User: The target is a bacterial HIT domain-containing protein.

Target sequence: MSTCPFCHPQLDPSQTIVAENETCYFLMHDREQDVLVGSGVIVPKRHRATTFDLTPSEWRDTYELLHEAKSFLEKMYSPDGYTLGWNVGTASNQTVPHAHLHVIPRYADGPHAGKGLRHWLKRPE

Starting nanobody, numbered sequentially along the chain: QLQLVESGGGLVQAGGSMRLSCAASRNIEKYIMGWHRQAPGKQRELVAKIYEKLTRYADSVKGRFTISRDNTKNTVYLQMNSLKVEDTAVYYCAALEPSTFEFYWGQGTQVTVSS

Structure prediction before any mutation:
Amino acid sequence: MSTCPFCHPQLDPSQTIVAENETCYFLMHDREQDVLVGSGVIVPKRHRATTFDLTPSEWRDTYELLHEAKSFLEKMYSPDGYTLGWNVGTASNQTVPHAHLHVIPRYADGPHAGKGLRHWLKRPE
Amino acid sequence: QLQLVESGGGLVQAGGSMRLSCAASRNIEKYIMGWHRQAPGKQRELVAKIYEKLTRYADSVKGRFTISRDNTKNTVYLQMNSLKVEDTAVYYCAALEPSTFEFYWGQGTQVTVSS
């Protein structure tokens, strides 16, 4: 029985494998769509703890799959922009120890439009 | 190349229901499928899209319309419930290949909602 949500996404009925290539998946989970419409993750198929553990080929596949993800998201959801990011380590609140690149479409009429990563990280509280 | 044929339109009373079908000439698994509509004198607007189990709806139809598909029949459906006079339009089936910007359109089916 696997406890990692990204190692075997085909076994999770709430995950959709939107696209994949040789070493990576682009996944979208049902739970995220209520608040972050169109948001998903790009993950290596092999269990790598952090982005710094990706092989060069996995890193290249992540780059290529991100462009495929962008094309899909533009056609499906027509976002106005993206927030992209890795959380690495406990200080960054990495709660799943399987490397995942967040791909978060942003919308001009969405909540917190115009507020990026530095806005939230620089807030005193 | 990809041909889309809509059916199921007609006259329905406000508050009623109707199901549209869109038959494709070949497998639709790789396409973002959708329904658009155009009322007289207005621009064509998105109604719903589907890819795999992922869906998107126009705000005006959320909770009333449901898009679904059957890949074994190469068919996309639009279940329309709680119809309003404002839903009166020609409804078009559309297919979009994710790797290109090309759209494939059906010829349309008229839906008329009477009060």

All structures and binding outcomes here are predictions from a modelled interface, not measurements.

If K53T/S99V were adopted, would it be worth keeping?

Expert: No, predicted binding declines sharply, so the starting design stays. Binder Lys53, in CDR2, forms a salt bridge with target Asp30, hydrogen-bonds to the backbone of Pro13 and Gln15, and rests against Thr16. Binder Ser99, in CDR3, only grazes target Lys75. The candidate cannot be placed reliably. Threonine probably lacks the reach and charge to stand in for lysine, but either replacement could contribute.

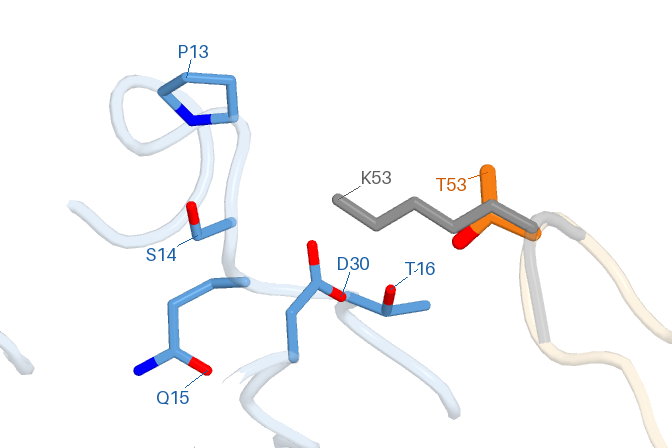
K53T overlaid on the earlier design's pose near target Pro13, Gln15 and Asp30, with the old side chain gray, the new one orange and target residues blue. These views use one predicted model apiece and draw its polar contacts as dashes; a bond that most other predictions lack is treated as absent in the text.

User: Tighter or looser binding after F101D?

Expert: Tighter, as modelled, making this the best design so far. Binder Phe101, in CDR3, lies against target Lys75, whereas aspartate forms a salt bridge with it. Pairing the charges plausibly outweighs the changes elsewhere: binder Arg56 and Pro98 lose hydrogen bonds to target Met76 and Ser71 respectively, and binder Asp59 approaches the like charge of target Asp109.

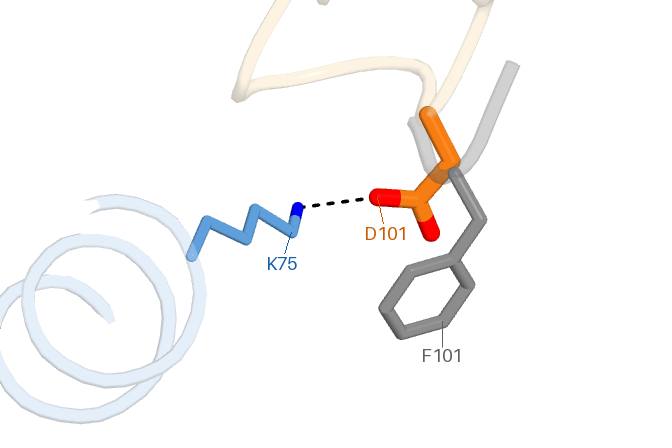
F101D beside target Lys75, with the old binder laid onto the new pose.

User: Does K49F improve affinity for the target?

Expert: No, predicted affinity drops steeply, and Lys49 stays. This CDR2 lysine hydrogen-bonds to the backbone of target Lys75 and leans on Met76, both in a helix. With phenylalanine, no dependable pose emerges. Its ring cannot donate that bond and may be too bulky here.

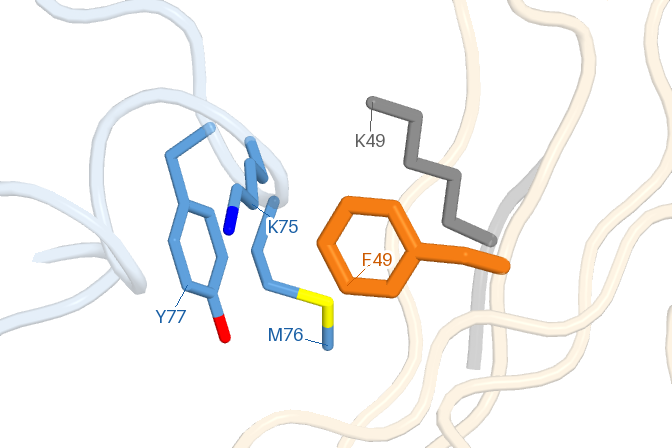
K49F with target Lys75, Met76 and Tyr77.

User: Is I32V a gain or a loss for binding?

Expert: A predicted loss, so Ile32 stays. This CDR1 residue touches target Phe72, Lys75 and Met76, while valine, a carbon shorter, reaches only Phe72. Binder Tyr51 also trades target Met76 for Val18. Thinner packing against the helix is the likely cost.

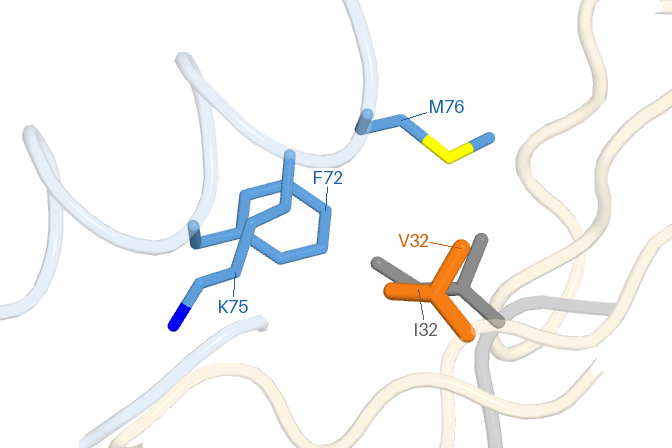
I32V with target Phe72, Lys75 and Met76.

User: Comment on whether K49Q/K53Y favours or disfavours binding.

Expert: It strongly disfavours predicted binding, and both lysines remain. Binder Gln49 hydrogen-bonds to the backbone of target Met76 instead of Lys75. Binder Tyr53 bonds to target Thr16 and the backbone of Ser14 and Met28, but gives up the Pro13 bond and the Asp30 salt bridge. The new neutral contacts seem a poor exchange, though the two replacements cannot be judged separately.

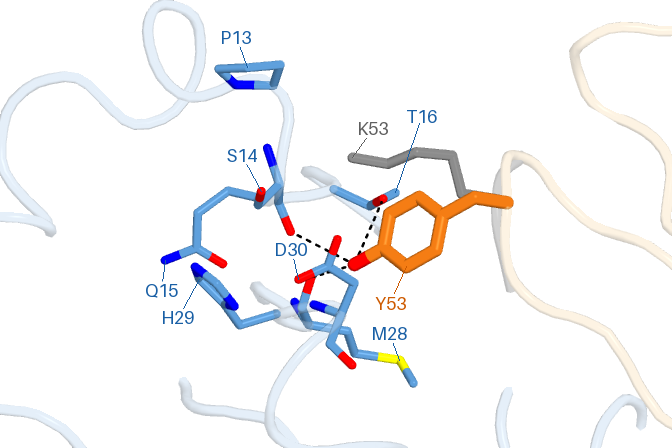
K53Y among target Pro13, Ser14, Thr16, Met28 and Asp30.

User: Would Y51L/L54T be worth keeping for binding purposes?

Expert: No, computed binding falls a long way, so neither replacement is kept. In CDR2, binder Tyr51 contacts target Phe72 and Met76, and binder Leu54 contacts target Met28 and Phe72. The candidate has no trustworthy pose. Removing a ring while introducing a small polar side chain may leave this hydrophobic patch poorly covered.

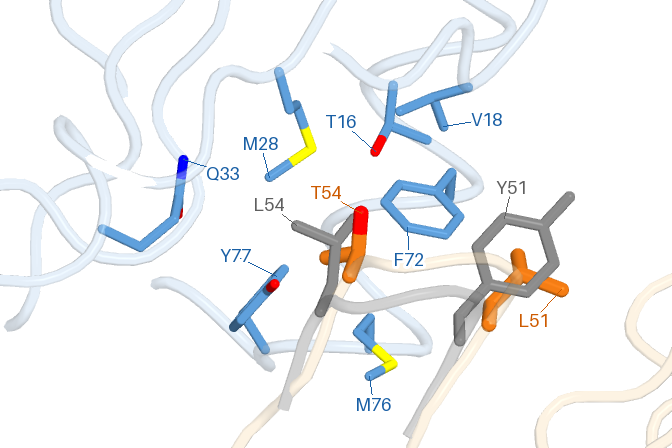
Y51L/L54T with target Val18, Met28, Phe72 and Met76.

User: Is binding tighter or looser with K49I?

Expert: Looser, by prediction, and the candidate is dropped. Binder Ile49 still touches target Met76 but cannot hydrogen-bond to the Lys75 backbone. Hydrophobic contact alone apparently falls short of what lysine offers.

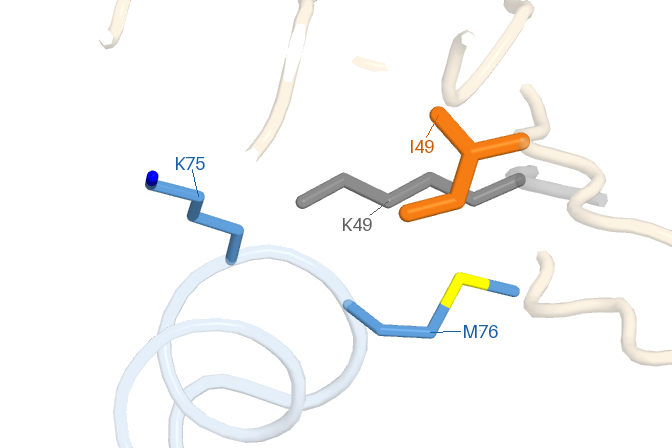
K49I beside target Lys75 and Met76.

User: Tell me whether L54M/D101Y improves affinity.

Expert: No, modelled affinity drops greatly, so binder Leu54 and Asp101 stay. Methionine preserves leucine's contacts with target Met28 and Phe72, while tyrosine lies against target Lys75 without a salt bridge. Binder Tyr51 also loses touch with target Met76. The missing charge pair is a reasonable suspect given F101D, but methionine may share the cost.

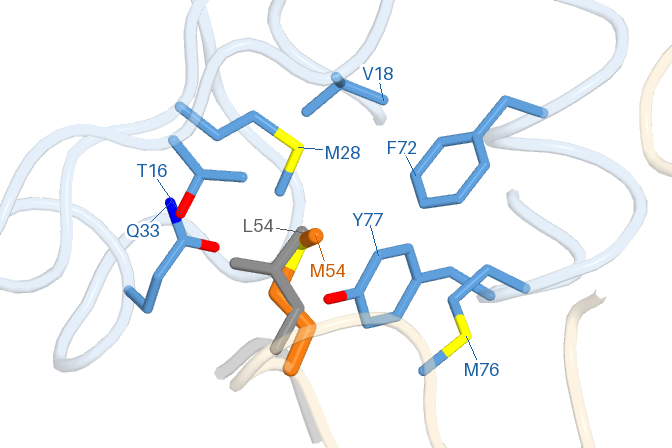
L54M with target Met28, Phe72 and their neighbours.

User: Is the L54K candidate a gain or a loss?

Expert: A large predicted loss, and it is set aside. Binder Leu54 sits against the nonpolar Met28 and Phe72 of the target, and with lysine the binder's placement becomes uncertain. Burying a charge there is probably unfavourable.

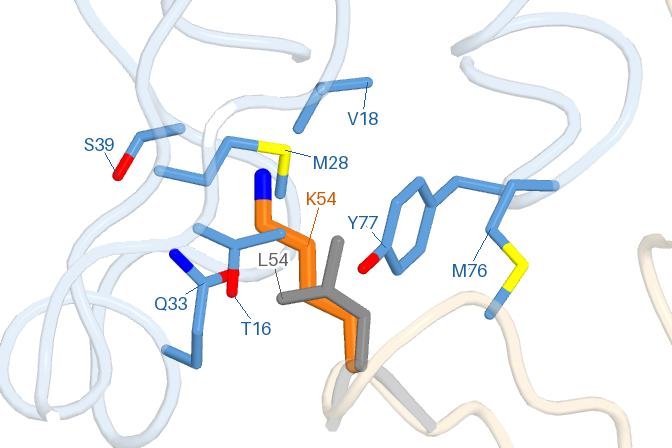
L54K overlaid on the earlier design's pose near target Val18, Met28 and Met76.

User: Does S99K favour or disfavour binding?

Expert: It favours predicted binding and joins F101D in the best design so far. Binder Ser99 has no consistent partner, whereas lysine reaches target Glu68 and forms a salt bridge. Its length and charge appear to put an idle CDR3 position to use.

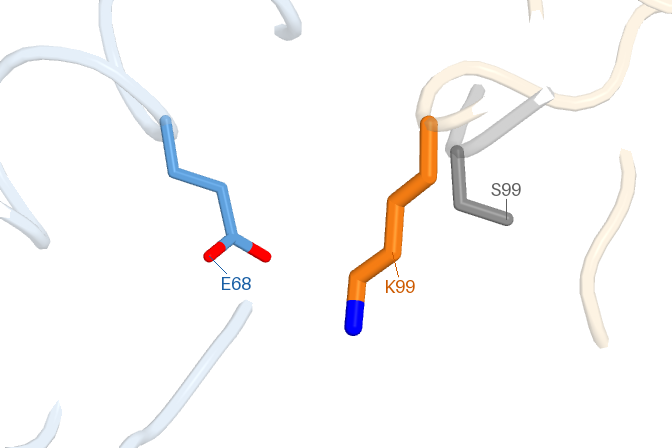
S99K beside target Glu68.

User: If K49R were adopted, would it be worth keeping?

Expert: No, binding is expected to decline, so Lys49 remains. Binder Arg49 keeps the bond to the backbone of target Lys75 and the contact with Met76, and adds a bond to the Met76 backbone. CDR3 gains contacts too. These changes do not explain the decline, but charge and hydrogen bonding alone seem insufficient here.

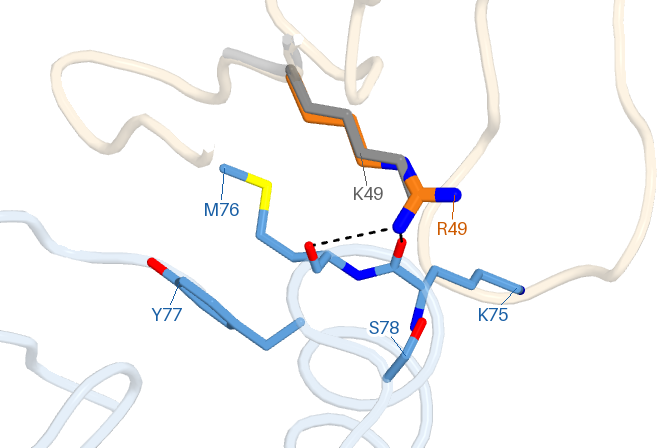
K49R with target Lys75, Met76, Tyr77 and Ser78.

User: Tighter or looser after I32R/L54I?

Expert: Much looser in the prediction, and neither is carried forward. Binder Ile32 covers target Phe72, Lys75 and Met76, and binder Leu54 covers target Met28 and Phe72. The candidate finds no convincing pose. Arginine may bring unwelcome charge near target Lys75, and isoleucine's earlier branching may fit poorly, but their effects are not separated.

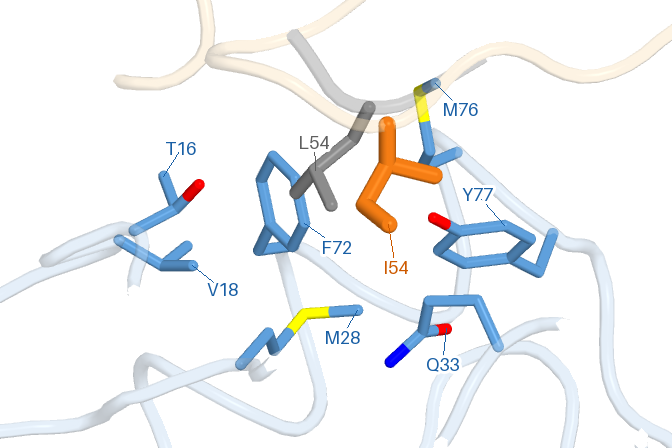
L54I overlaid on the earlier design's pose near target Met28 and Phe72.

User: Does L54A improve the binder's affinity?

Expert: No, computed affinity drops sharply, and Leu54 stays. Alanine loses target Met28 and Phe72 and merely brushes Met76 and Tyr77, while binder Tyr51 parts from target Met76. Together with L54K, this suggests the position needs a side chain that is both sizeable and nonpolar.

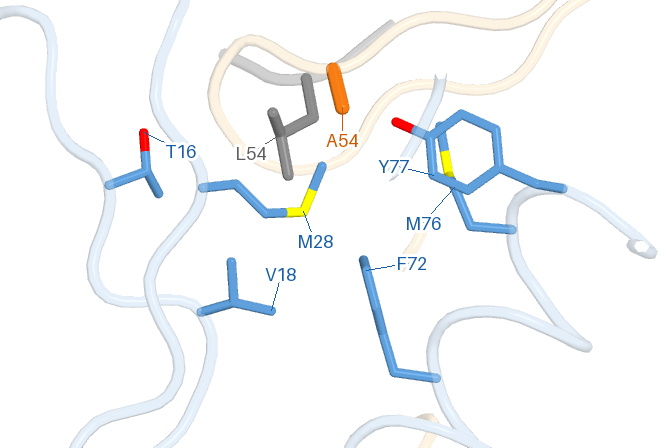
L54A with target Met28, Phe72, Met76 and Tyr77.

User: In your view, is K49S a gain or a loss?

Expert: A loss, as modelled, so it is not kept. Binder Ser49 retains contact with target Met76, but the bond to the Lys75 backbone disappears. Serine can donate a hydrogen bond, yet is probably too short to make this one.

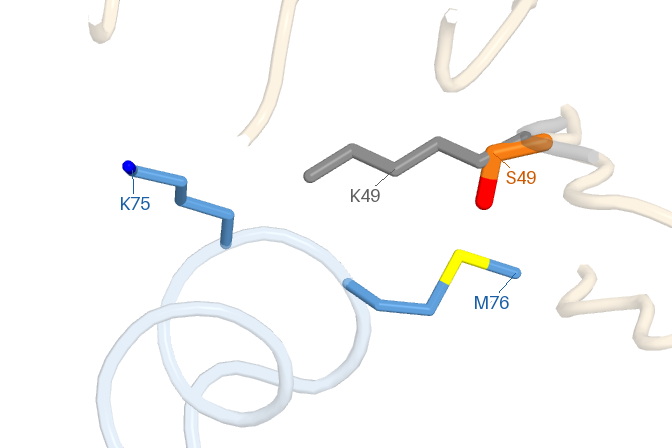
K49S beside target Lys75 and Met76.

User: Comment on whether Y51F/R56H favours or disfavours binding.

Expert: It favours predicted binding, and both CDR2 replacements enter the best design so far. Binder Phe51 touches target Val18, Phe72 and Met76 just as tyrosine does, so the hydroxyl looks dispensable. Binder His56 keeps only target Tyr77, giving up arginine's contacts with Met76 and Ser78. A less polar ring at position 51 may suit the patch, but the contacts do not clearly explain the gain, and neither replacement can be credited alone.

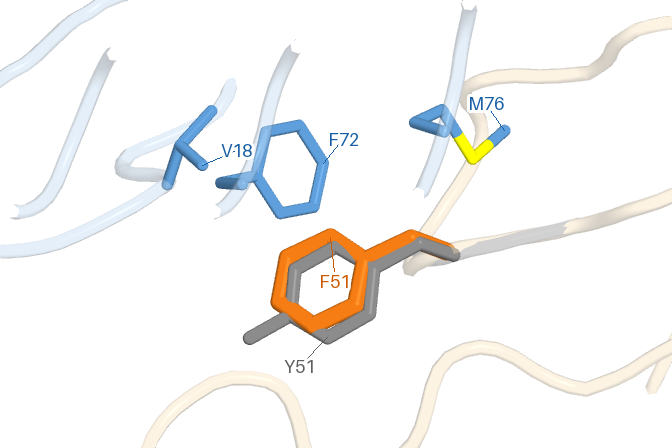
Y51F with target Val18, Phe72 and Met76.

User: Would K49G/K99Y be worth adopting?

Expert: No, modelled binding declines severely, and both lysines stay. Binder Gly49 loses the bond to target Lys75 and scarcely reaches Met76. Binder Tyr99 exchanges the salt bridge for packing against target Ala19 and Glu68 and a bond to the Val18 backbone. The salt bridges from binder Lys53 to target Asp30 and binder Asp101 to target Lys75 also vanish, suggesting a wider disturbance that new CDR3 backbone bonds do not offset.

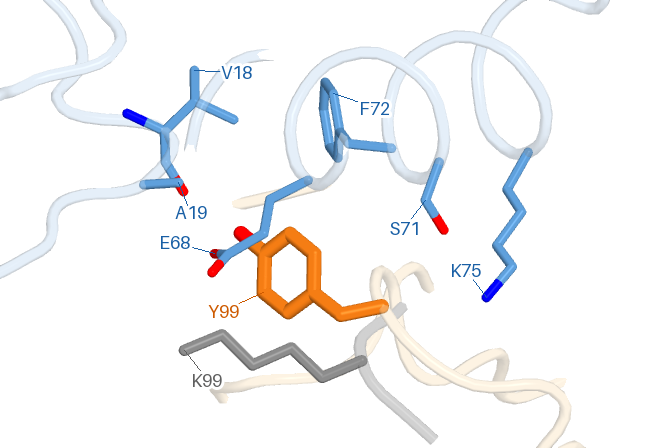
K99Y with target Val18, Ala19 and Glu68.

User: Tighter or looser binding after E52K/P98L?

Expert: Tighter, by prediction, and both are kept. In CDR2, binder Lys52 preserves glutamate's contact with target Thr16 and adds a hydrogen bond to the backbone of Ile17, in a strand. In CDR3, binder Leu98, like proline, touches target Phe72 and bonds through its own backbone to target Lys75. Binder Lys99 loses its salt bridge with target Glu68. The new bond or a closer leucine fit may compensate, but their shares are unknown.

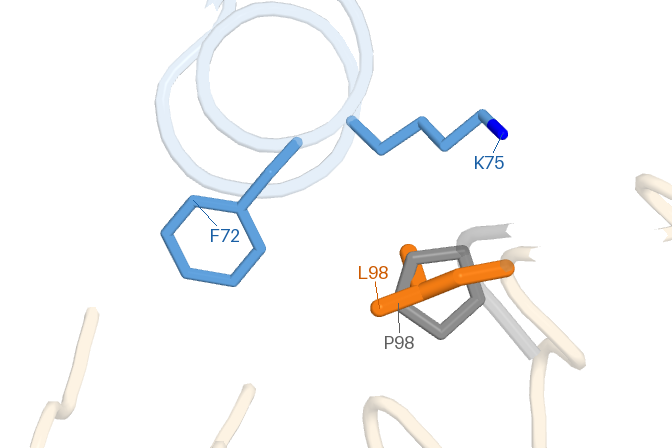
P98L beside target Phe72 and Lys75.

User: Which design is best overall?

Expert: The one carrying Y51F/E52K/R56H/P98L/S99K/F101D. It is predicted to bind far better than the start, with a confidently modelled interface.

Its sequence is: QLQLVESGGGLVQAGGSMRLSCAASRNIEKYIMGWHRQAPGKQRELVAKIFKKLTHYADSVKGRFTISRDNTKNTVYLQMNSLKVEDTAVYYCAALELKTDEFYWGQGTQVTVSS

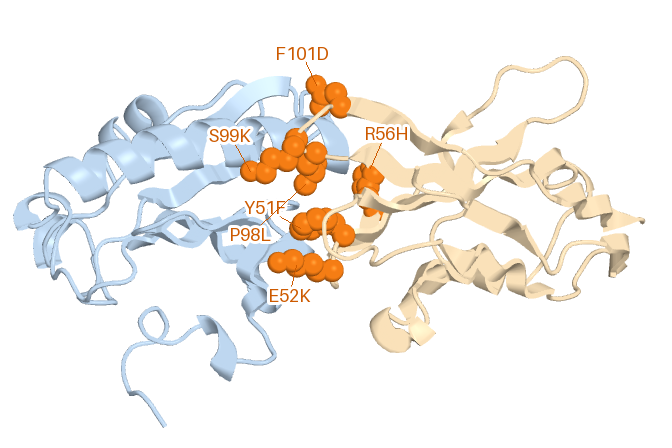
The whole final complex, with the target pale blue, the binder pale orange and side chains that differ from the start as orange spheres.

User: What does this target want from a binder?

Expert: The predictions favour hydrophobic cover over target Val18, Met28, Phe72 and Met76. The binder supplies it with Ile32, an aromatic ring at 51, Leu54 and Leu98, while its His56 rests against target Tyr77 and its Leu96 against target Lys75.

Around that patch, they favour well-placed polar partners: binder Asp101 for the charge of target Lys75, binder Lys49 for that residue's backbone, and probably binder Lys53 for target Asp30. Binder Lys52 reaches the backbone of target Ile17, though its benefit is not isolated. Binder Lys99 helps when introduced, but its salt bridge does not persist.

They argue against shortening binder Ile32, shrinking or charging Leu54, and giving up the charges at 53 and 101. Every candidate that replaces binder Lys49 is predicted to bind worse, even with arginine, so neither similar chemistry nor added contacts guarantees a gain.